# Reshaping a nanobody against a bacteriocin-protection protein

The target is the bacteriocin-protection protein of Phenylobacterium sp.: MPRDELPLLTFADADSLRRWLEEQGETSPGAWLRFAKEGAPEPTVSKSDAIDCALAYGWVDGQLGGLDAHYFKTRFSPRRPKSAWSQINCQKVEQLEQAGRLHPRGRAQVDQAKADGRWAAAYAGQSKAAPDADLEAALDAEPAARALFDALDSANRYAILYRAHQARTPEKRAAKIAELVDMLSRGDTIHPRRAKRSS

The starting nanobody, numbered sequentially rather than by an antibody scheme: QVQLQESGGGLVQPGGSLRLSCAASGDISSFEELGWYRQSPGKQRELVATIFFPGITFHVYSVKGRFTISRENAKNAWYLQMNSLKPEDTGVYYCHAIDFDLKKSWGQGTQVTVSS

Here is the predicted structure of the unmutated complex.
Amino acid sequence: MPRDELPLLTFADADSLRRWLEEQGETSPGAWLRFAKEGAPEPTVSKSDAIDCALAYGWVDGQLGGLDAHYFKTRFSPRRPKSAWSQINCQKVEQLEQAGRLHPRGRAQVDQAKADGRWAAAYAGQSKAAPDADLEAALDAEPAARALFDALDSANRYAILYRAHQARTPEKRAAKIAELVDMLSRGDTIHPRRAKRSS
Amino acid sequence: QVQLQESGGGLVQPGGSLRLSCAASGDISSFEELGWYRQSPGKQRELVATIFFPGITFHVYSVKGRFTISRENAKNAWYLQMNSLKPEDTGVYYCHAIDFDLKKSWGQGTQVTVSS
Repeated sequence: MPRDELPLLTFADADSLRRWLEEQGETSPGAWLRFAKEGAPEPTVSKSDAIDCALAYGWVDGQLGGLDAHYFKTRFSPRRPKSAWSQINCQKVEQLEQAGRLHPRGRAQVDQAKADGRWAAAYAGQSKAAPDADLEAALDAEPAARALFDALDSANRYAILYRAHQARTPEKRAAKIAELVDMLSRGDTIHPRRAKRSS
Repeated sequence: QVQLQESGGGLVQPGGSLRLSCAASGDISSFEELGWYRQSPGKQRELVATIFFPGITFHVYSVKGRFTISRENAKNAWYLQMNSLKPEDTGVYYCHAIDFDLKKSWGQGTQVTVSS
């Protein structure tokens, strides 16, 4: 698939990534960005800073991939014209705008999403942030966890999805998913649920 | 053990505003999630809003657009700005923090009363 043929790029810092996005961001179909784990011999831009740069230029992060003990990769690509917006990314872009860091290309993507309703839908649909395939598989493997997850209120659902999303490396993501699914299997939730047991 | 202390509660008329503050005895960067809960009369404690590091927020539907959670890392504090208050917002408000091991800390609560 074309995504498997995308270049693997490394940037030492946010400024070098920003310059690449400025020069190549309107013509490139995407790239894998390599990121250093804790203790790696050669530093890279952080995934967090890379996400900010990408959003500022109308790009978005995607698939997380392993490389070795010291590095991992994440796919970045231009946002497609009708792709959905997550509330997380809407809030990040608002923060970038307040900081004066939103490039005209990023603003154009925001303006289009506001004009066609995708922006409002992102905020209205907080509970509809979708689980990735690995979280879905882990839930499906544990019937008690699956059942509880499907019955969660929006706050608890969001708290689980956010934590899985924020894991920075494939190993931390797998461990976090296992922890969350185990918690759900025990009947526990991150926030107290309104529904208590009835006699 | 980090201790949390709320302030800013009180009596206010419908349509009014209040700002709640939570002060932590330690570094709030140690928490993955900071929040506000409330307990209305006759009901169980419920989440109102949370803020994650570095600043992503969640607000429950009933307060969205009226309440805003924020944080000040330098002061080890976070806040709930409550605008357009309604009688159904009456309750005891608790600040809350969850660390990266899902361990939870709670404040003592502050009363918010919205009545004419």

All structures and binding effects here are computed predictions, not measurements.

## 1. F52Y, F53I, F100L

Binder F52 rests on target Y158 and Y162, F53's backbone hydrogen-bonds to that Y162, and F100 grazes target K176. What do F52Y, F53I and F100L do together?

The variant scores level with the starting design, which remains the reference, our best so far. The contacts persist, probably because tyrosine keeps the ring and a backbone bond needs no particular side chain.

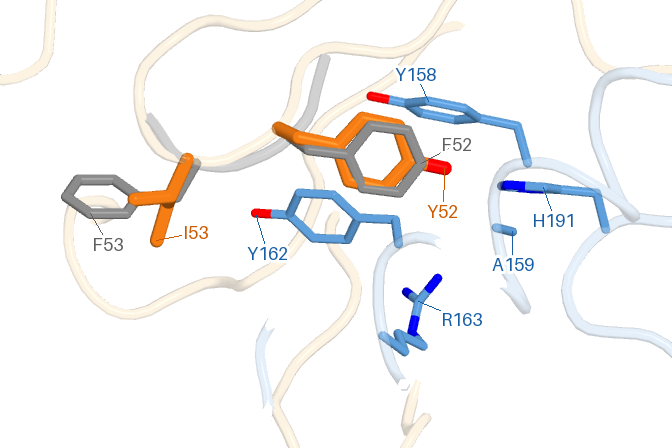
F52Y and F53I near target Y158 and Y162, with old side chains gray, new ones orange and target residues blue. Throughout, dashed lines are the polar contacts of just the one model drawn; some don't hold up in repeat predictions, and the text doesn't count them.

## 2. I98T, F100S, D101T

In binder CDR3, I98 brushes target R163, I190 and H191, while F100 and D101 skim target K176 and E179. Do I98T, F100S and D101T matter?

They are predicted to be tolerated, but are not kept. The pose shifts, and S100's backbone bonds to target K176. The old side chains seem to contribute little.

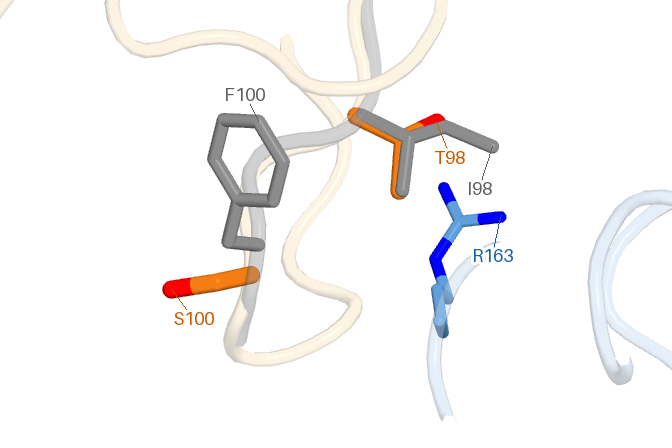
F100S and I98T with target R163, the old binder overlaid on the new pose.

## 3. I56Y, T57L, I98L

Binder I56 lies against target Q91, K92 and Y162, and T57 bonds to that Q91 through backbone and side chain. How do I56Y and T57L fare alongside the peripheral I98L?

They score below the reference. No reliable pose emerges, so contacts cannot explain why.

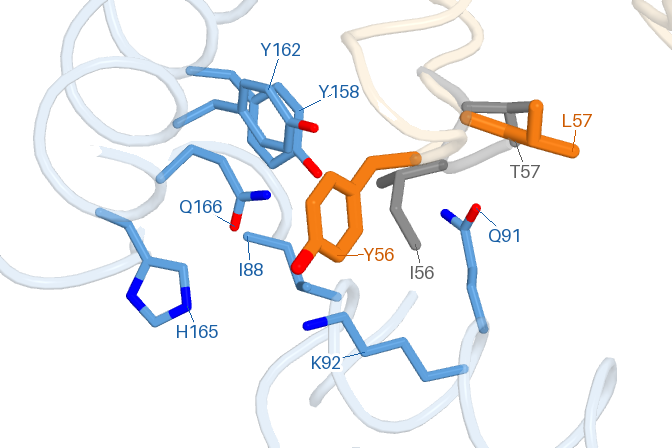
I56Y and T57L overlaid on the earlier pose, near target Q91, K92 and Y162.

## 4. F53Q

Binder F53 holds target Y162 through its backbone. Does F53Q change anything?

It is predicted to strengthen binding, and this variant becomes the reference. The same backbone bond remains, leaving the gain unexplained by contacts; perhaps a polar side chain suits a spot where the ring finds little to cover.

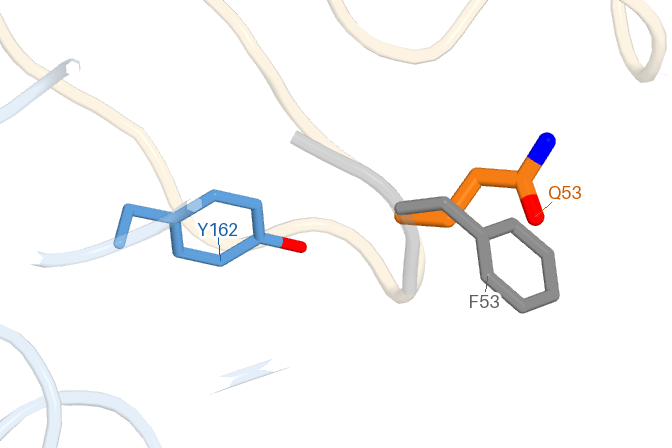
F53Q beside target Y162.

## 5. I56Y, F58H, F100D

Binder F58 covers target S154, A155 and Y158, I56 meets target Q91, K92 and Y162, and F100 skims target K176 and E179. What follows from I56Y, F58H and F100D?

The variant comes out behind in the prediction. H58 bonds to target S154 and A155 but leaves Y158, and D100 pairs with target K176, while binder E32 loses target R163. The new polar contacts apparently fail to repay the losses.

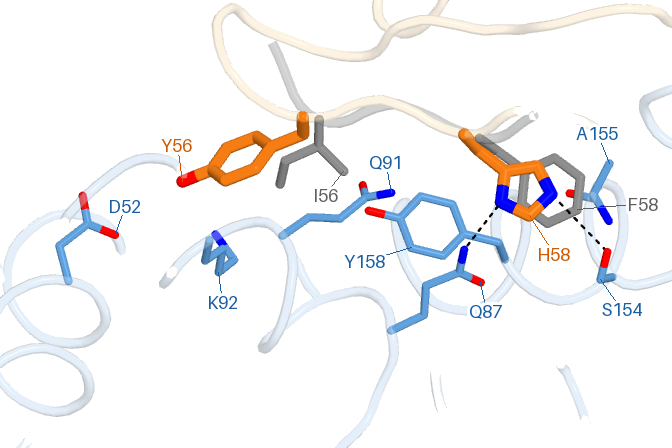
I56Y and F58H near target Q91, K92, S154 and Y158.

## 6. E33D, F52Y, P54L

Binder E33 pairs with target R163 and bonds to H191, F52 sits on the target's tyrosines, and P54 grazes target Q95 and Y162. What about E33D, F52Y and P54L?

Together they are expected to hurt. D33 keeps the salt bridge but loses target H191, plausibly because aspartate is shorter. L54 only brushes target Q166, and binder T57 loses a bond to target Q91, so no single cause is isolated.

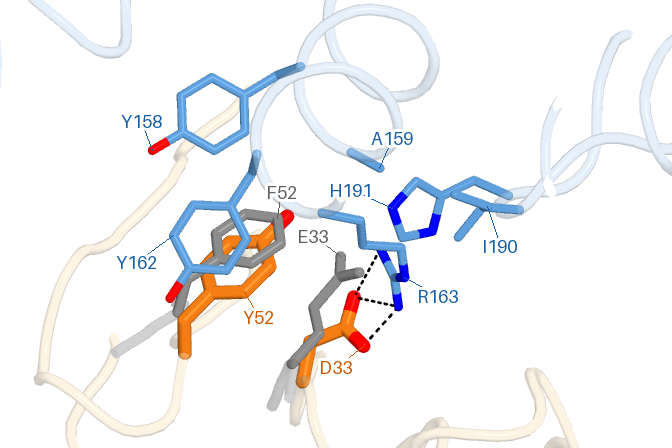
F52Y and E33D near target Y162, R163 and H191.

## 7. I56Y

What does I56Y do alone, where the binder's isoleucine nestles against target Q91, K92 and Y162?

It is predicted to weaken binding. The pose shifts, Y56 meets target A122, Y123 and Y162, and binder Q53 and T57 lose their hydrogen bonds. With these CDR2 neighbors, the larger ring seems hard to accommodate.

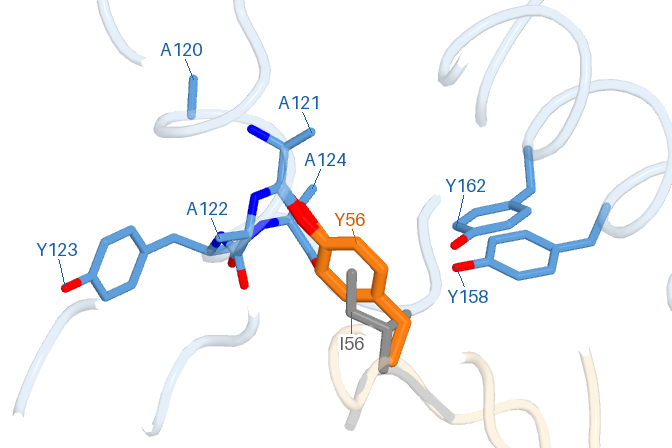
I56Y near target A122, Y123 and Y162, the old binder overlaid on the new pose.

## 8. F52L, F58Y, D101S

Binder F52 and F58 both lean on target Y158, while D101 just reaches target E179. Where do F52L, F58Y and D101S land?

They score far below the reference. L52 keeps target Y162 but loses Y158, Y58 covers target Q87, A155 and Y158, and binder L102 leaves target R163. Losing the broad ring at 52 is a likely cause, though it is not tested alone.

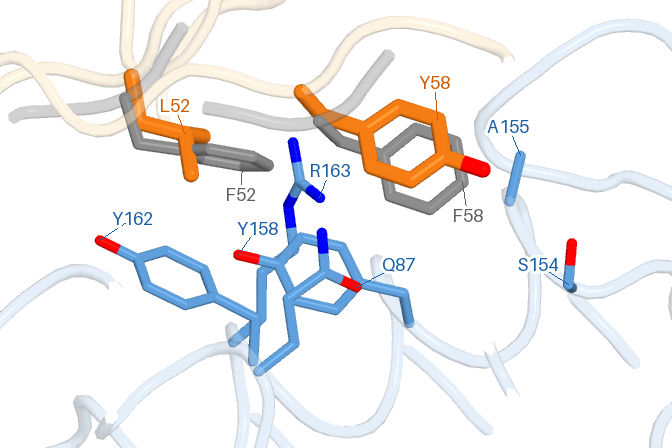
F58Y and F52L near target Q87, Y158 and Y162.

## 9. E32F

Binder E32, in CDR1, forms a salt bridge with target R163. What happens when E32F trades charge for a ring?

The prediction hardly moves, and the reference stands. F32 spreads over target Y162, R163 and Q166, but the pose shifts and binder T57 releases target Q91. Added packing may offset lost polar contacts.

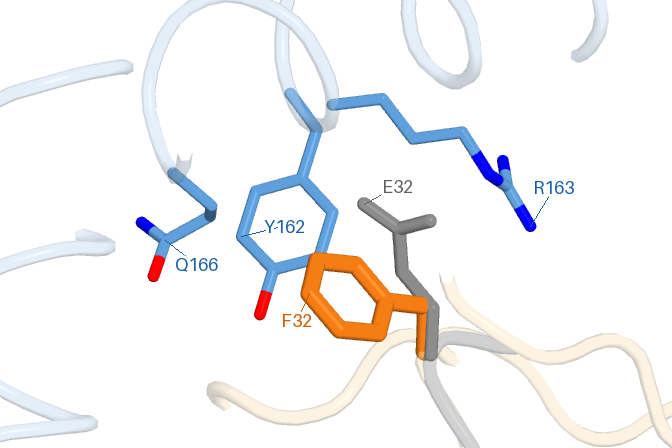
E32F near target Y162, R163 and Q166, the old binder overlaid on the new pose.

## 10. I56V, I98V, L102G

Binder L102 presses on target R163, which I98 skims, and I56 lies by target Q91, K92 and Y162. What comes of trimming them with I56V, I98V and L102G?

This is predicted to be severely damaging, and no trustworthy pose is found. Glycine removes a packing side chain and may loosen CDR3, but that is conjecture.

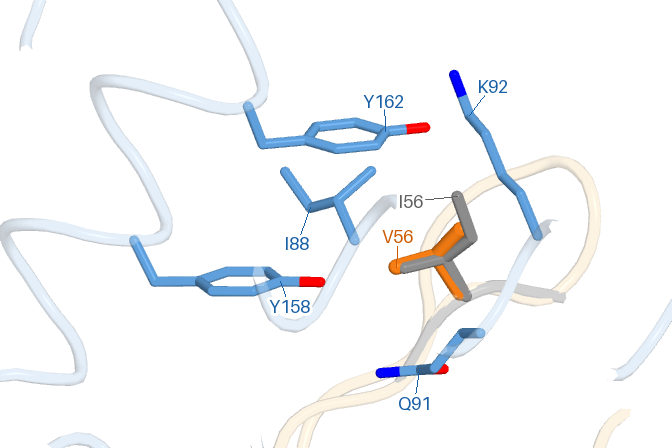
I56V overlaid on the earlier pose, near target Q91, K92 and Y162.

## 11. I56W, T57V, F58K

Binder I56 and T57 engage the target helix bearing Q91, and F58 the one bearing Y158. How does this stretch take I56W, T57V and F58K?

The prediction puts the variant behind. W56 and V57 merely graze target Y158, and K58 scarcely reaches target S154 and A155, suggesting that CDR2 no longer fits closely.

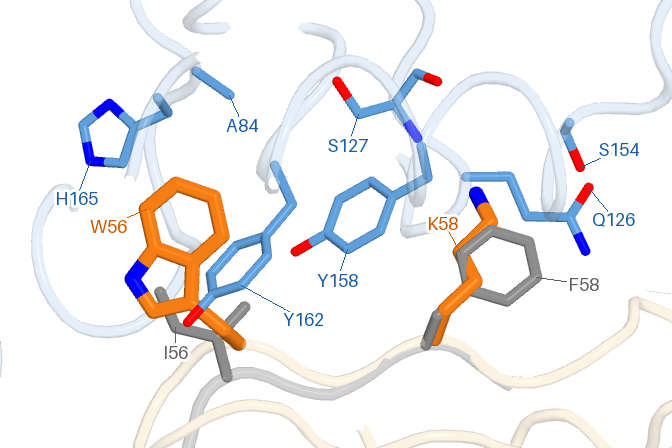
I56W and F58K near target S154 and Y158, the old binder overlaid on the new pose.

## 12. I56S

Binder I56 offers a nonpolar surface to target Q91, K92 and Y162. What if I56S offers a hydroxyl?

It scores about even and is not kept. S56 bonds to target Q91 and Y158 and still touches Y162, so hydrogen bonds can apparently stand in for some packing.

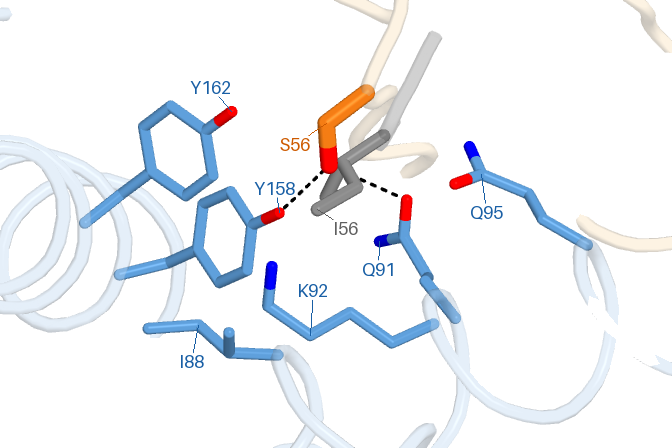
I56S among target Q91, Y158 and Y162.

## 13. Q53F, I56T, D101S

Binder Q53 and I56 both contact target Y162, and D101 brushes target E179. What is the effect of Q53F, I56T and D101S?

The set is predicted to be neutral, so Q53 stays. T56 bonds to target Y162, F53 only skims it, and binder K64 pairs with target E94. These gains may mask the cost of undoing F53Q.

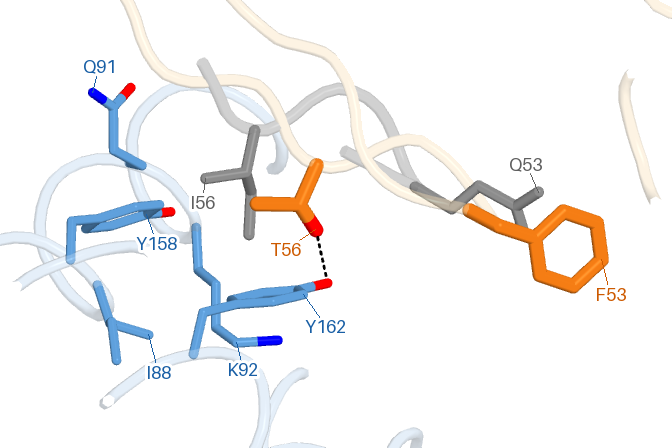
I56T and Q53F near target Q91 and Y162.

## 14. P54D, I56Y, F58Y

Binder P54 lightly touches target Q95 and Y162, I56 meets target Q91, K92 and Y162, and F58 covers target S154, A155 and Y158. How do P54D, I56Y and F58Y combine?

They are predicted to be advantageous, and all enter the reference. D54 bonds to target Y162 and Q166. Y56 bonds to target D52 and lies along K92 and Q95, while Y58 retains target A155 and Y158. Since I56Y alone scores below its reference, the new neighbors probably help seat its ring.

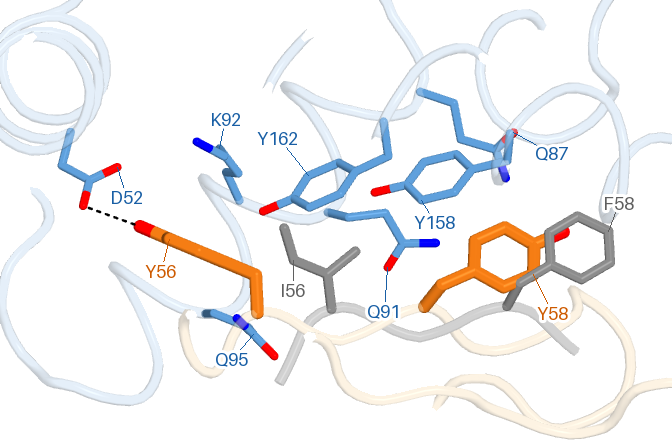
I56Y and F58Y near target D52, K92, Q95 and Y158.

## 15. E32V, Y56R, Y58A

Binder E32 now pairs with target R163 and K176, Y56 bonds to target D52, and Y58 covers target A155 and Y158. What do E32V, Y56R and Y58A bring?

Binding is predicted to weaken. In a shifted pose, R56 lies on target Y158, A58 keeps only target A155, and binder D54 loses its bonds. Removing both rings may unseat CDR2.

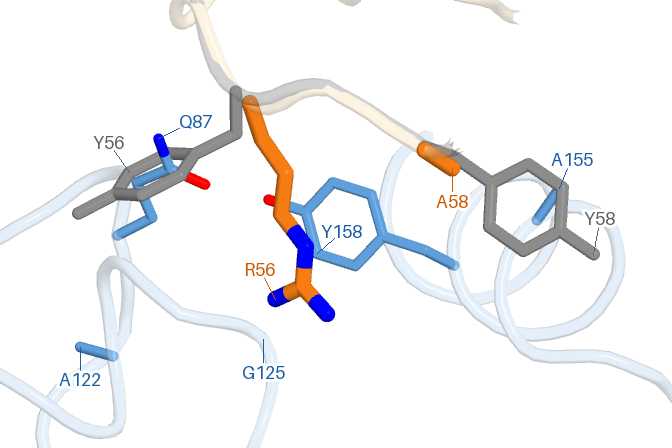
Y56R and Y58A near target A155 and Y158, the old binder overlaid on the new pose.

## 16. Y56K

Binder Y56 touches the target's acidic D52, basic K92 and neutral Q95. How does Y56K fare?

It comes out far behind in the prediction. The pose moves, and K56 only grazes target Y158 and Y162, never pairing with D52. Lysine lacks the flat ring and may be repelled by target K92.

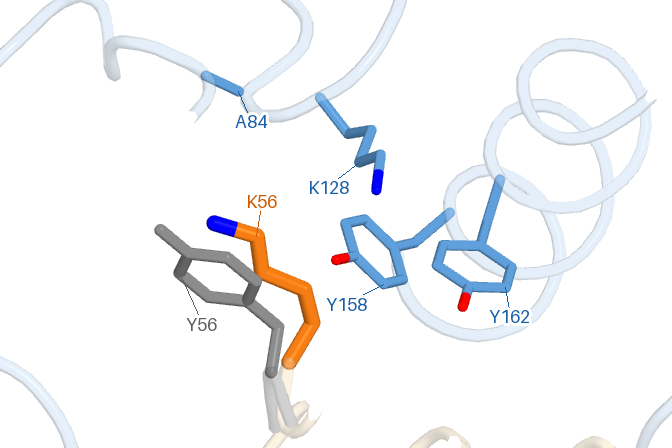
Y56K near target Y158 and Y162, the old binder overlaid on the new pose.

## 17. E32F, Q53Y, D101S

Binder E32 bridges to target R163 and K176, Q53 now lacks a steady partner, and D101 skims target E179. What about E32F, Q53Y and D101S?

The variant scores above the reference and replaces it. F32 covers target Y162, R163 and Q166, and Y53 also rests on that Q166, while S101 remains marginal. E32F alone was neutral earlier, so the gain may come from Y53 or from the rings working with the remodeled CDR2.

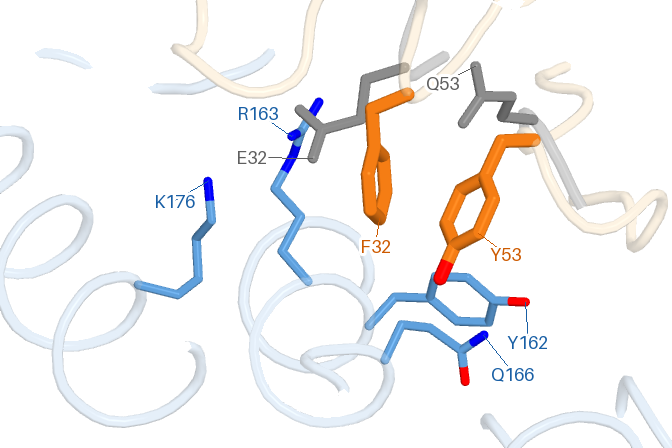
E32F and Q53Y near target Y162, R163 and Q166.

## 18. F32L, Y56D, F100D

Binder F32 spans target Y162, R163 and Q166, Y56 bonds to target D52, and F100's backbone holds target K176. What results from F32L, Y56D and F100D?

They are expected to hurt greatly, and no dependable pose appears. Repulsion between binder D56 and target D52 is plausible but unconfirmed.

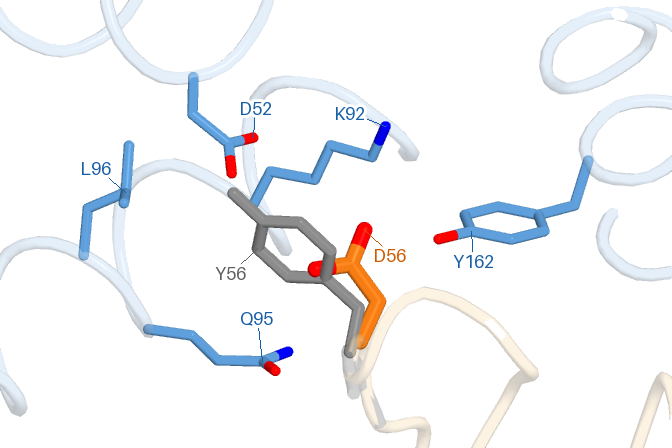
Y56D overlaid on the earlier pose, near target D52, K92 and Q95.

## What this target wants

Variant 17 is the best overall and is predicted to bind far better than the start. It carries E32F, F53Y, P54D, I56Y, F58Y and D101S: QVQLQESGGGLVQPGGSLRLSCAASGDISSFFELGWYRQSPGKQRELVATIFYDGYTYHVYSVKGRFTISRENAKNAWYLQMNSLKPEDTGVYYCHAIDFSLKKSWGQGTQVTVSS

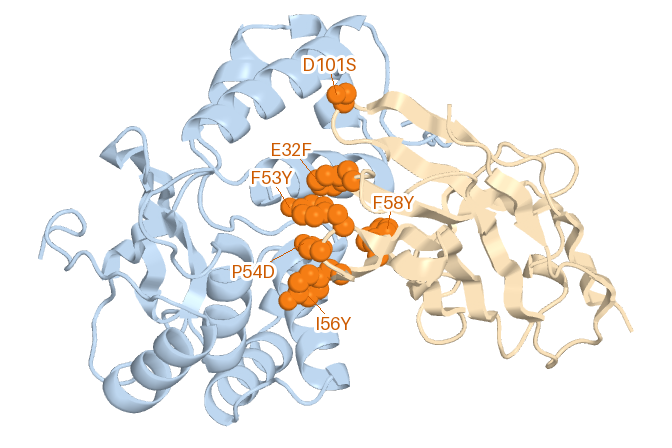
The final complex, with the target pale blue, the binder pale orange and side chains that differ from the start as orange spheres.

The predictions favor aromatic rings at binder 32, 52, 53 and 58, covering the target helix from A155 to Q166. They also favor aspartate at 54, bonding to target Y162 and Q166, together with tyrosine at 56, reaching target D52, K92 and Q95. These mutations help as combinations, and their individual shares are unknown.

Around this core, the favored design retains binder T57 bonding to target Q95, E33 and K64 pairing with target R163 and E94, and L102 against target R163 and E179. Framework Y37 and L47 cover target H191, and binder K104 bonds to the target backbone at T189 and I190.

Binder 98, 100 and 101 appear more forgiving. The predictions disfavor a charge at 56, even with an acid nearby, and combinations that remove the ring at 52, shorten E33, make 57 nonpolar, strip L102, or leave 58 without phenylalanine or tyrosine.